# Fitting a Nanobody to the Helices of an OsmC Family Protein

One arginine stood out on the target, an OsmC family protein from Streptomyces. It offered a binding partner a charged tip, a long aliphatic stem and an accessible backbone. Around it lay a helical surface that mixed charged and aromatic side chains with a patch of small nonpolar ones.

Target sequence: MELFIASVASCTAHYAGRYLDRHGLSRDGLTVRADFRMADDRPARVASLSMTVHAPSLPAERLTALRAVVSHCTVSNTLADAPDMRVHVRREPDSAETPQAVEHGRVDAG

The binder was a nanobody of 114 residues, with this starting sequence: QVQLVESGGGLVQVGGSLRLSCVVSGSVSVMLEMGWYRQAPGKRREMVADIVIDNYANYAGSVKGRFTISRDNAKKTSYLQMNNVKPEDTGVYYCRLDDDGEYWGQGTQVTVSS

Computed backbone of the complex, before any changes:
């Protein structure tokens, strides 16, 4: 659970920082806090996730714009339209022949 | 490749109006922010207006109430409506797109004549 929450917070911070850079604003004091609550029913899942961005250098007239930008970070977009998730389980190692990735990423967990 | 092409620049009389367009071609993600900047001869390029994906706009103080930025996401286009133009609005106007990177157009000349 902590890794999932951290990924949303990190994505939010990345987009906030880029926005500040884009408009010549300091990143000093930029922080993101994530608060979450688990669902009370089954199955176990995150029921709510609240992101709080502190951007001391941000002019008040840009608050709405920053909120819009960070709300469309890649992780937030992915949560809004869940990917097709599949799990493959093997008892034996894969062969040395692996298909080439086309326009997507591959990450092996070590 | 992502490309930005400005159009609609030209000569306009003081107090007149002009509409600039910026068309984005190529593969873009969500077009988080589009903007218009301008540069007069011998001066630094300055922000004129920007508009984020949710259509919230910000303006330089010198153009508030006279210029309006808008965007059409389906056409991948931003517009700058310039009303009541002044001689100090003369310059080259550049379109900017911020997405997974920063992209700029080549600029369109606006000249305000008395």
């Amino acid at each position: 659970m902590e890794l999932f929450i951290a990924s949303v917070a990190s994505c939010t911070a990345h987009y906030a920082g880029r926005y500040l850079d884009r408009h010549g604003l300091s990143r000093d004091g930029l922080t993101v806090r994530a608060d979450f609550r688990m669902a009370d029913d089954r199955p176990a899942r995150v029921a709510s996730l609240s992101m709080t961005v502190h951007a001391p250098s941000l002019p008040a007239e840009r608050l709405t714009a920053l909120r819009a930008v960070v709300s469309h970070c890649t992780v937030s977009n992915t949560l809004a339209d869940a990917p097709d998730m599949r799990v493959h389980v093997r008892r034996e190692p894969d062969s040395a022949e692996t298909p080439q990735a086309v326009e997507h990423g591959r990450v092996d967990a070590g | 490749q992502v490309q930005l092409v400005e159009s609609g620049g030209g000569l306009v009389q003081v107090g007149g109006s002009l509409r600039l367009s910026c068309v984005v071609s190529g593969s873009v993600s969500v077009m988080l922010e589009m903007g218009w900047y301008r540069q007069a001869p011998g001066k630094r390029r300055e922000m004129v207006a920007d508009i984020v994906i949710d259509n919230y706009a910000n303006y330089a103080g010198s153009v508030k109430g006279r210029f309006t930025i808008s965007r059409d996401n389906a056409k991948k286009t931003s517009y700058l409506q310039m009303n009541n133009v002044k001689p100090e609005d003369t310059g080259v106007y550049y379109c900017r797109l911020d997405d997974d990177g920063e992209y700029w157009g080549q600029g369109t000349q606006v000249t305000v004549s008395s």

All structures and binding outcomes described here were predicted by computation rather than measured. Residues were numbered sequentially along each chain, without an antibody numbering scheme.

In the starting model, the arginine, target Arg22, met binder Glu33 from the CDR1 loop and Arg96 and Asp98 from CDR3. The binder's CDR2 lay along the target from Glu61 to His72. Each variant was built on the best design so far, called the incumbent, and compared with it.

## CDR2 and its neighboring loops

Judged against the starting design, V52M in CDR2 conferred greatly diminished predicted binding. Binder Val52 had rested against target Ala65, Ala68 and Val69, and with methionine there the nanobody could not be placed reliably. The longer side chain probably did not fit against this patch of small residues. Valine was retained.

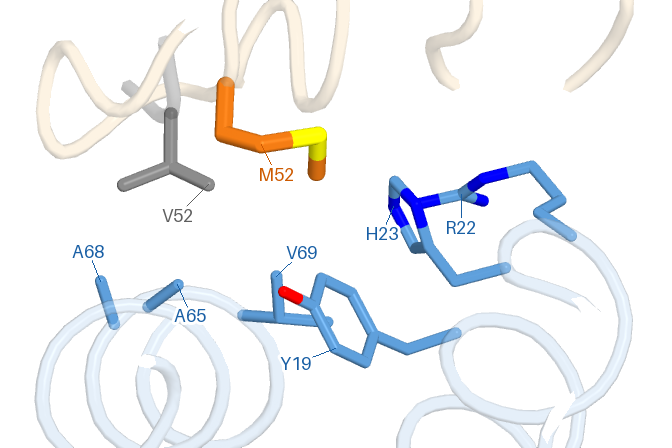
Binder mutation V52M facing target Ala65, Ala68 and Val69, with the old side chain in gray, the new one in orange and target residues in blue. These views use one predicted model apiece and draw its polar contacts as dashes; some don't hold up in repeat predictions, and the text doesn't count them.

Once V30N in CDR1 and Y56V and N58V in CDR2 were introduced, the predicted interaction strengthened, and this variant became the incumbent. Binder Tyr56 and Asn58 had hydrogen-bonded to the backbone of target Glu61. The valines gave up those bonds but kept the packing, Val56 against target Thr64 and Ala65 and Val58 against target Arg62. Binder residue 30 remained peripheral. Elsewhere, binder Asp54 gained a hydrogen bond to target His72, and binder Val52 lost contact with target Ala68. Compact nonpolar side chains may have suited this stretch of helix, although no mutation could be credited individually.

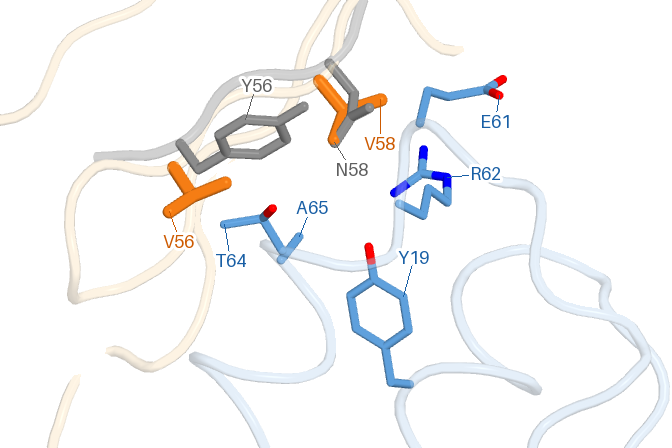
Binder mutations Y56V and N58V beside target Glu61, Arg62, Thr64 and Ala65.

The combined effect of L32K, V58E and D98Y on predicted binding was strongly negative. In the incumbent, binder Leu32 lay against target Tyr15 and Val69, binder Val58 leaned on target Arg62, and binder Asp98 formed salt bridges with target Arg18 and Arg22. The variant gave no dependable model of the complex and was dropped. It had put charges at nonpolar contacts and removed a charge from an ionic one, and any of these changes might have been responsible.

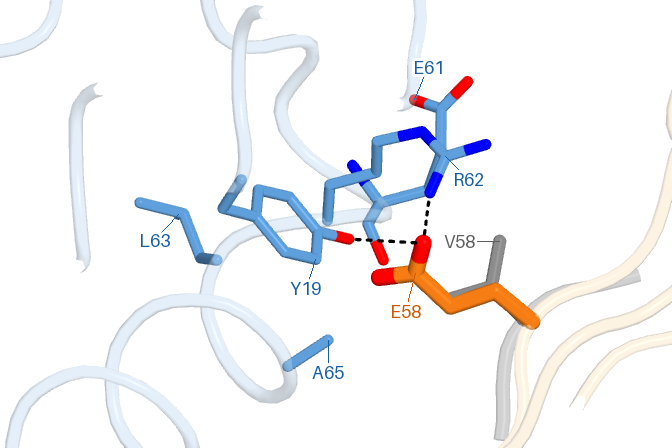
Binder mutation V58E near target Glu61, Arg62 and Ala65.

Relative to the incumbent, V58W in CDR2 with D99G in CDR3 gave much poorer predicted binding. Binder Trp58 still touched target Arg62 and added a hydrogen bond to target Glu61, while binder Gly99 preserved the backbone hydrogen bond to target Arg18. Further contacts appeared elsewhere, though binder Asp54 lost its hydrogen bond to target His72. The contacts did not explain so large a decline, and neither mutation was kept.

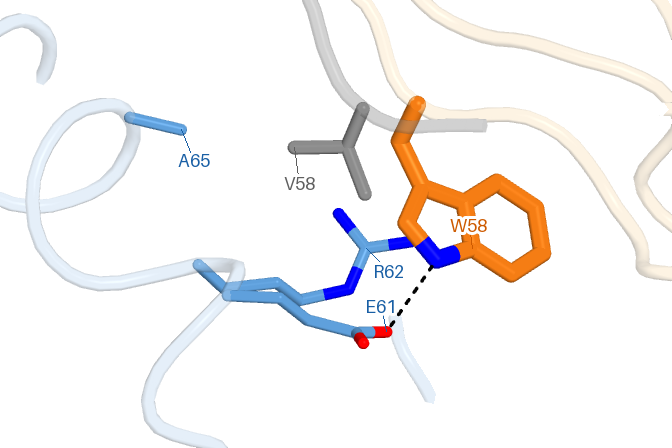
Binder mutation V58W with target Glu61, Arg62 and Ala65.

## The acidic residues of CDR1 and CDR2

With N30L and E33T introduced into CDR1, the modelled interaction weakened sharply. Binder residue 30 only grazed target His72 and Asn77 in either form. Binder Glu33, however, had made a salt bridge with target Arg22 and a hydrogen bond to target His23, whereas the short, neutral threonine merely brushed target Val69. Losing the glutamate's reach and charge was the likelier cause, although it was not tested alone. The incumbent stood.

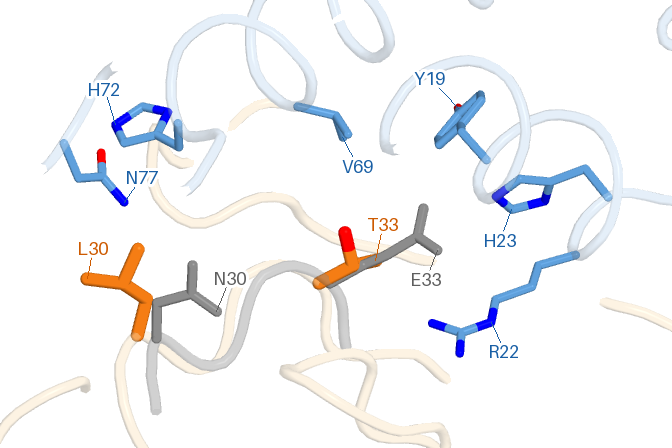
Binder mutations E33T and N30L with target Arg22, His23, Val69, His72 and Asn77.

The effect of D50W on computed binding was also strongly negative. Binder Asp50, in CDR2, had formed a salt bridge with target Arg62, and the tryptophan variant found no convincing position on the target. A large neutral ring could not replace the ion pair and may have crowded the site as well. Aspartate stayed.

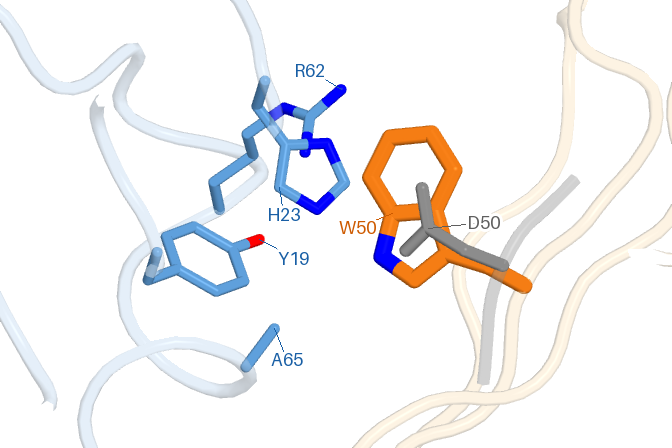
Binder mutation D50W among target Tyr19, His23, Arg62 and Ala65.

## The surface around target Val69

Compared with the incumbent, L32D in CDR1 was predicted to bind far less well. Binder Leu32 had covered target Tyr15 and Val69, and its replacement left the arrangement of the complex uncertain. Burying a carboxylate without a compensating partner is costly, which plausibly made aspartate a poor match for this surface. The mutation was discarded.

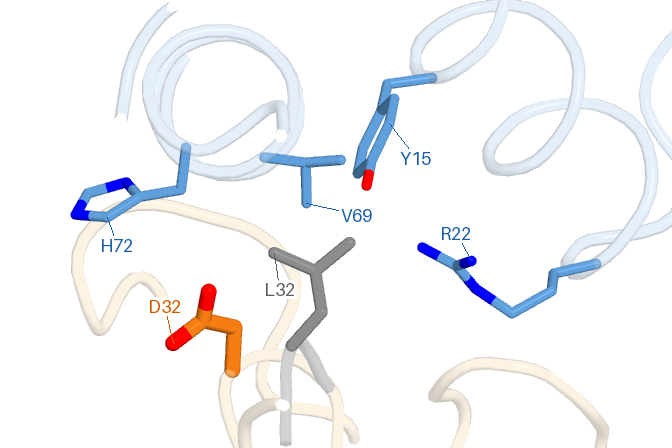
Binder mutation L32D, overlaid on the earlier design's pose, with target Tyr15, Arg22, Val69 and His72.

When V52I and D54L were made together in CDR2, the predicted interaction weakened greatly. Binder Val52 had fitted against target Ala65 and Val69, while binder Asp54 had touched target Ala68 and hydrogen-bonded to target His72. No trustworthy complex emerged, and the pair was rejected. Isoleucine exceeds valine by only a methylene group, so the result suggested very little spare room at position 52, unless the leucine at 54 was to blame.

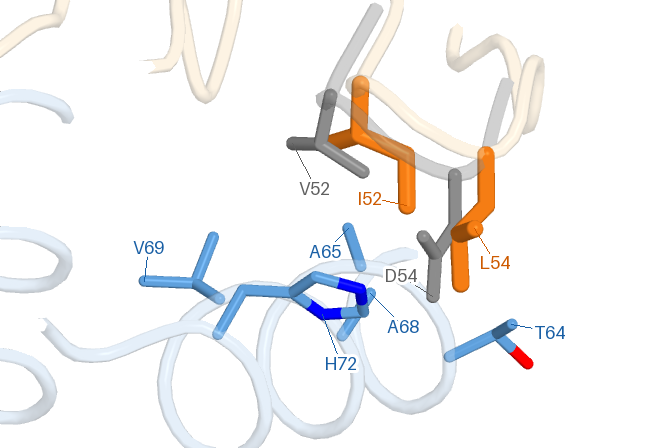
Binder mutations V52I and D54L facing target Ala65, Ala68, Val69 and His72.

## CDR3 and target Arg18 and Arg22

The effect of D98Y alone on predicted binding was positive, and the variant became the incumbent. Binder Tyr98 surrendered the aspartate's salt bridges with target Arg18 and Arg22 but still lay against Arg22, while binder Arg96 ceased to pack against that residue. An aromatic ring can lie along an arginine side chain, and this may have been worth more than ion pairs that competed with water. The result also pointed to L32K, V58E or both as the source of the earlier decline in the variant that had included D98Y.

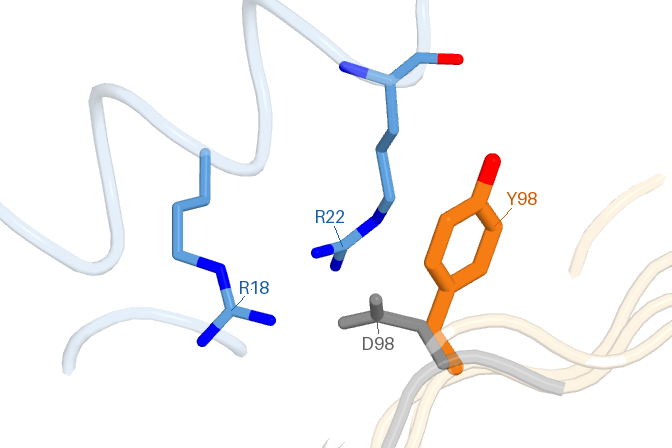
Binder mutation D98Y beside target Arg18 and Arg22.

Judged against this new incumbent, V52D with Y98W conferred much weaker predicted binding and was set aside. The model could not settle on a complex, so the contacts of binder Val52 with target Ala65 and Val69, and of binder Tyr98 with target Arg22, had no clear successors. A charge on the nonpolar patch was a reasonable suspect, but the larger ring at position 98 could not be cleared.

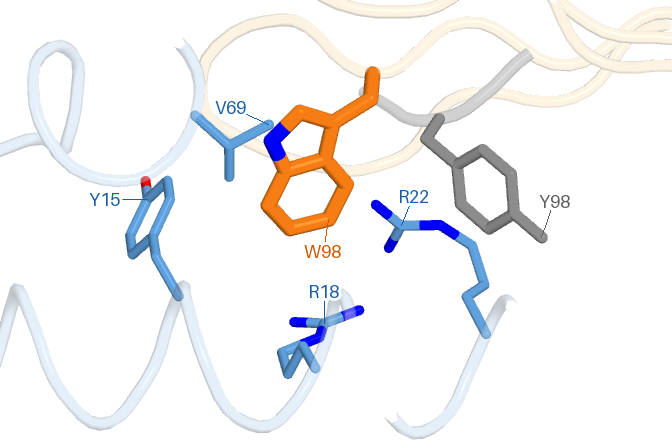
Binder mutation Y98W with target Tyr15, Arg18, Arg22 and Val69.

Once I53P in CDR2 and Y98R in CDR3 were introduced, the computed interaction weakened severely. Binder Ile53 had rested on target His72, and binder Tyr98 on target Arg22, but the variant had no well-defined bound position. Proline may have distorted its loop, or the new arginine may have been repelled by target Arg18 and Arg22. Neither was carried forward.

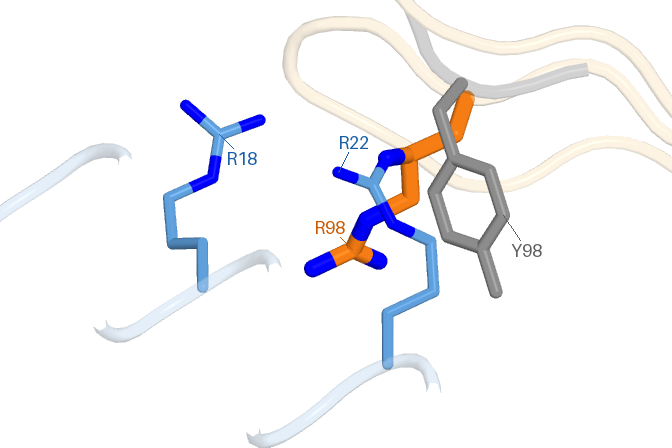
Binder mutation Y98R beside target Arg18 and Arg22.

The predicted effect of D100E on binding was essentially neutral. Binder Asp100 had only skimmed target Arg18, and Glu100 made a hydrogen bond to it through its backbone. The mutation preserved the charge at the margin of the interface, and the added bond apparently counted for little. The incumbent kept Asp100.

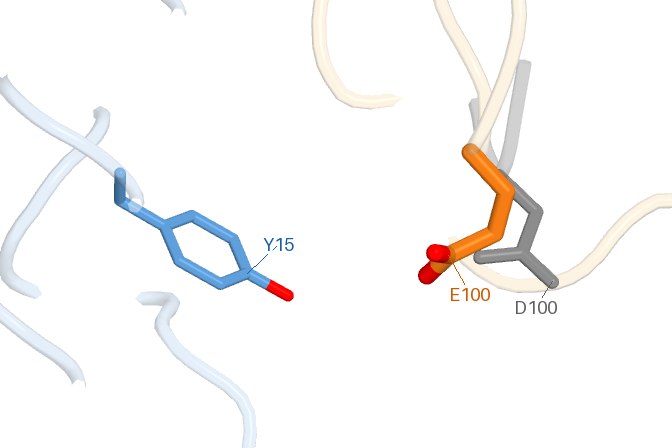
Binder mutation D100E with target Tyr15.

## Target Thr64, Tyr15 and their surroundings

Set against the incumbent, V56H in CDR2 conferred no appreciable change in predicted binding. Binder Val56 had contacted target Thr64 and Ala65, whereas histidine retained only Thr64. Meanwhile, binder Val52 regained target Ala68. These small shifts may have offset one another, and Val56 remained.

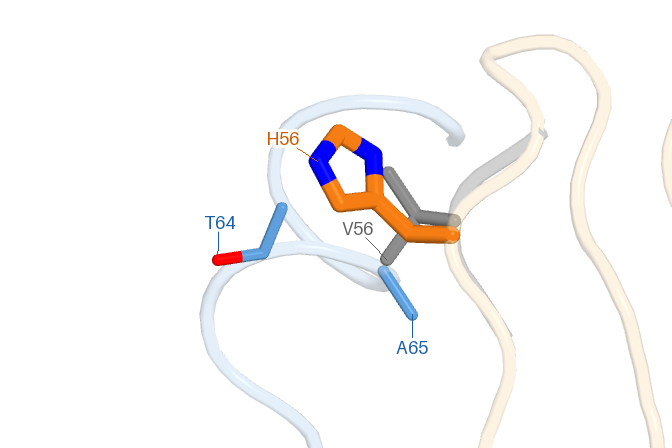
Binder mutation V56H next to target Thr64 and Ala65.

After L32N, D50N and V56T were introduced, the modelled interaction weakened, and the incumbent was retained. Binder Asn32 made only glancing contact with target Tyr15 and Arg22, in place of the leucine's packing against Tyr15 and Val69. Binder Asn50 stayed against target His23 but exchanged the salt bridge with target Arg62 for a hydrogen bond. Binder Thr56 kept the valine's contacts, so the loss more probably arose at position 32 or 50.

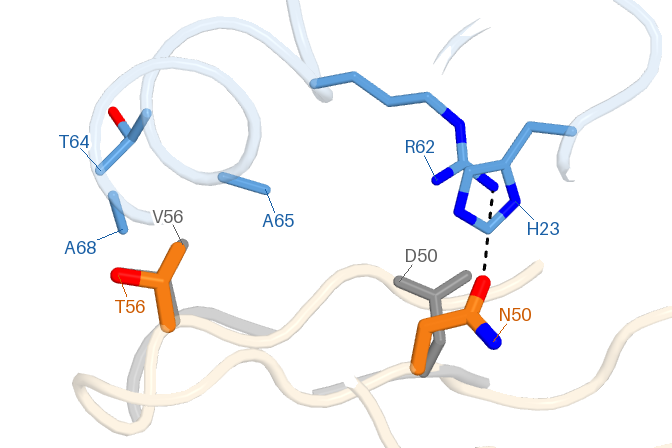
Binder mutations V56T and D50N with target His23, Arg62, Thr64 and Ala65.

The effect of L32D, now in a binder carrying Tyr98, was strongly negative for predicted binding. Binder Asp32 made no lasting contact where leucine had met target Tyr15 and Val69. The nanobody shifted, and packing was lost between binder Asp50 and target His23 and between binder Ile53 and target His72. Leu32, which was kept, thus appeared to help seat CDR2 as well as its own loop.

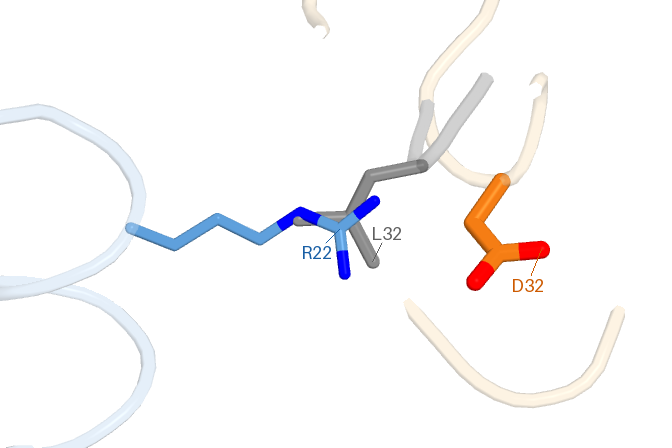
Binder mutation L32D near target Arg22, with the old binder overlaid on the new pose.

## The flanks at target His72 and Arg22

Judged against the incumbent, D54A in CDR2 with E102L in CDR3 conferred improved predicted binding, and both were adopted. Binder Asp54 had lain against target Ala68 and His72 and hydrogen-bonded to the histidine, whereas alanine scarcely reached either. Binder Glu102 had made no stable target contact, but Leu102 settled against target Arg22. The gain came even though binder Arg96 now lay close to the like charge of that arginine. Nonpolar cover for Arg22 was a plausible explanation, but the contributions of the two mutations were not separated.

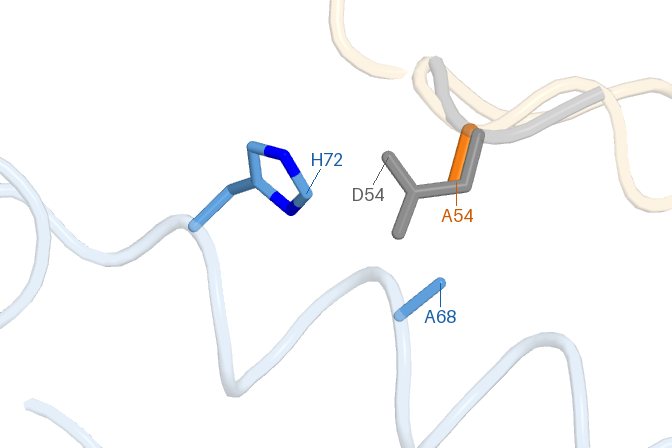
Binder mutation D54A beside target Ala68 and His72.

## The interface as a whole

This variant was the best design overall, carrying V30N, D54A, Y56V, N58V, D98Y and E102L. It was predicted to bind far better than the starting nanobody, and its interface was modelled with confidence.

Final sequence: QVQLVESGGGLVQVGGSLRLSCVVSGSVSNMLEMGWYRQAPGKRREMVADIVIANVAVYAGSVKGRFTISRDNAKKTSYLQMNNVKPEDTGVYYCRLYDDGLYWGQGTQVTVSS

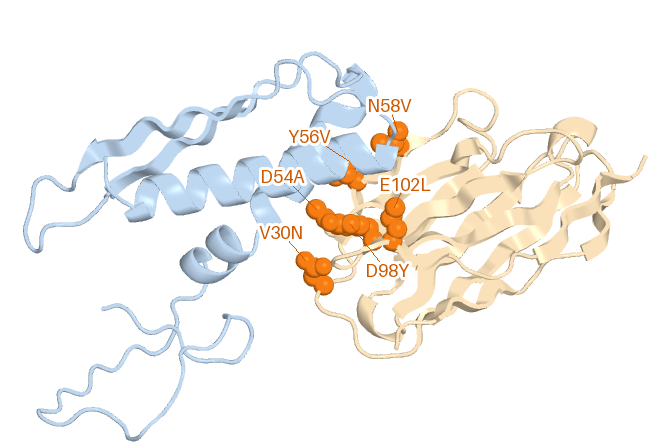
The whole final complex, with the target in pale blue, the binder in pale orange and side chains that differ from the start as orange spheres.

The predictions favored a binder with closely fitted nonpolar residues around target Val69: leucine at position 32, which also reached target Tyr15, and valine at 52, which also reached target Ala65. Binder Ile53 continued this surface onto target His72. They also favored acidic side chains in particular places, with binder Glu33 facing target Arg22 and His23 and binder Asp50 facing target Arg62.

Acids were not preferred everywhere near the target's arginines, however. With Glu33 supplying the countercharge to target Arg22, the predictions favored tyrosine over aspartate at binder position 98. Leucine at 102 with alanine at 54, and valines at 56 and 58 with asparagine at 30, were favored as groups, and position 56 also tolerated histidine.

The changes to avoid, by the same predictions, were charged or polar residues at binder position 32, larger or charged ones at 52, and loss of the acids at 33 and 50. Of these, only L32D, V52M and D50W were tested alone. Proline at 53, glutamate or tryptophan at 58, and arginine or tryptophan at 98 appeared only in unfavorable combinations, so the case against them was less certain. Added hydrogen bonds were a poor guide to predicted binding, since each improvement gave up a hydrogen bond or salt bridge while keeping or adding packing against one of the target's arginines.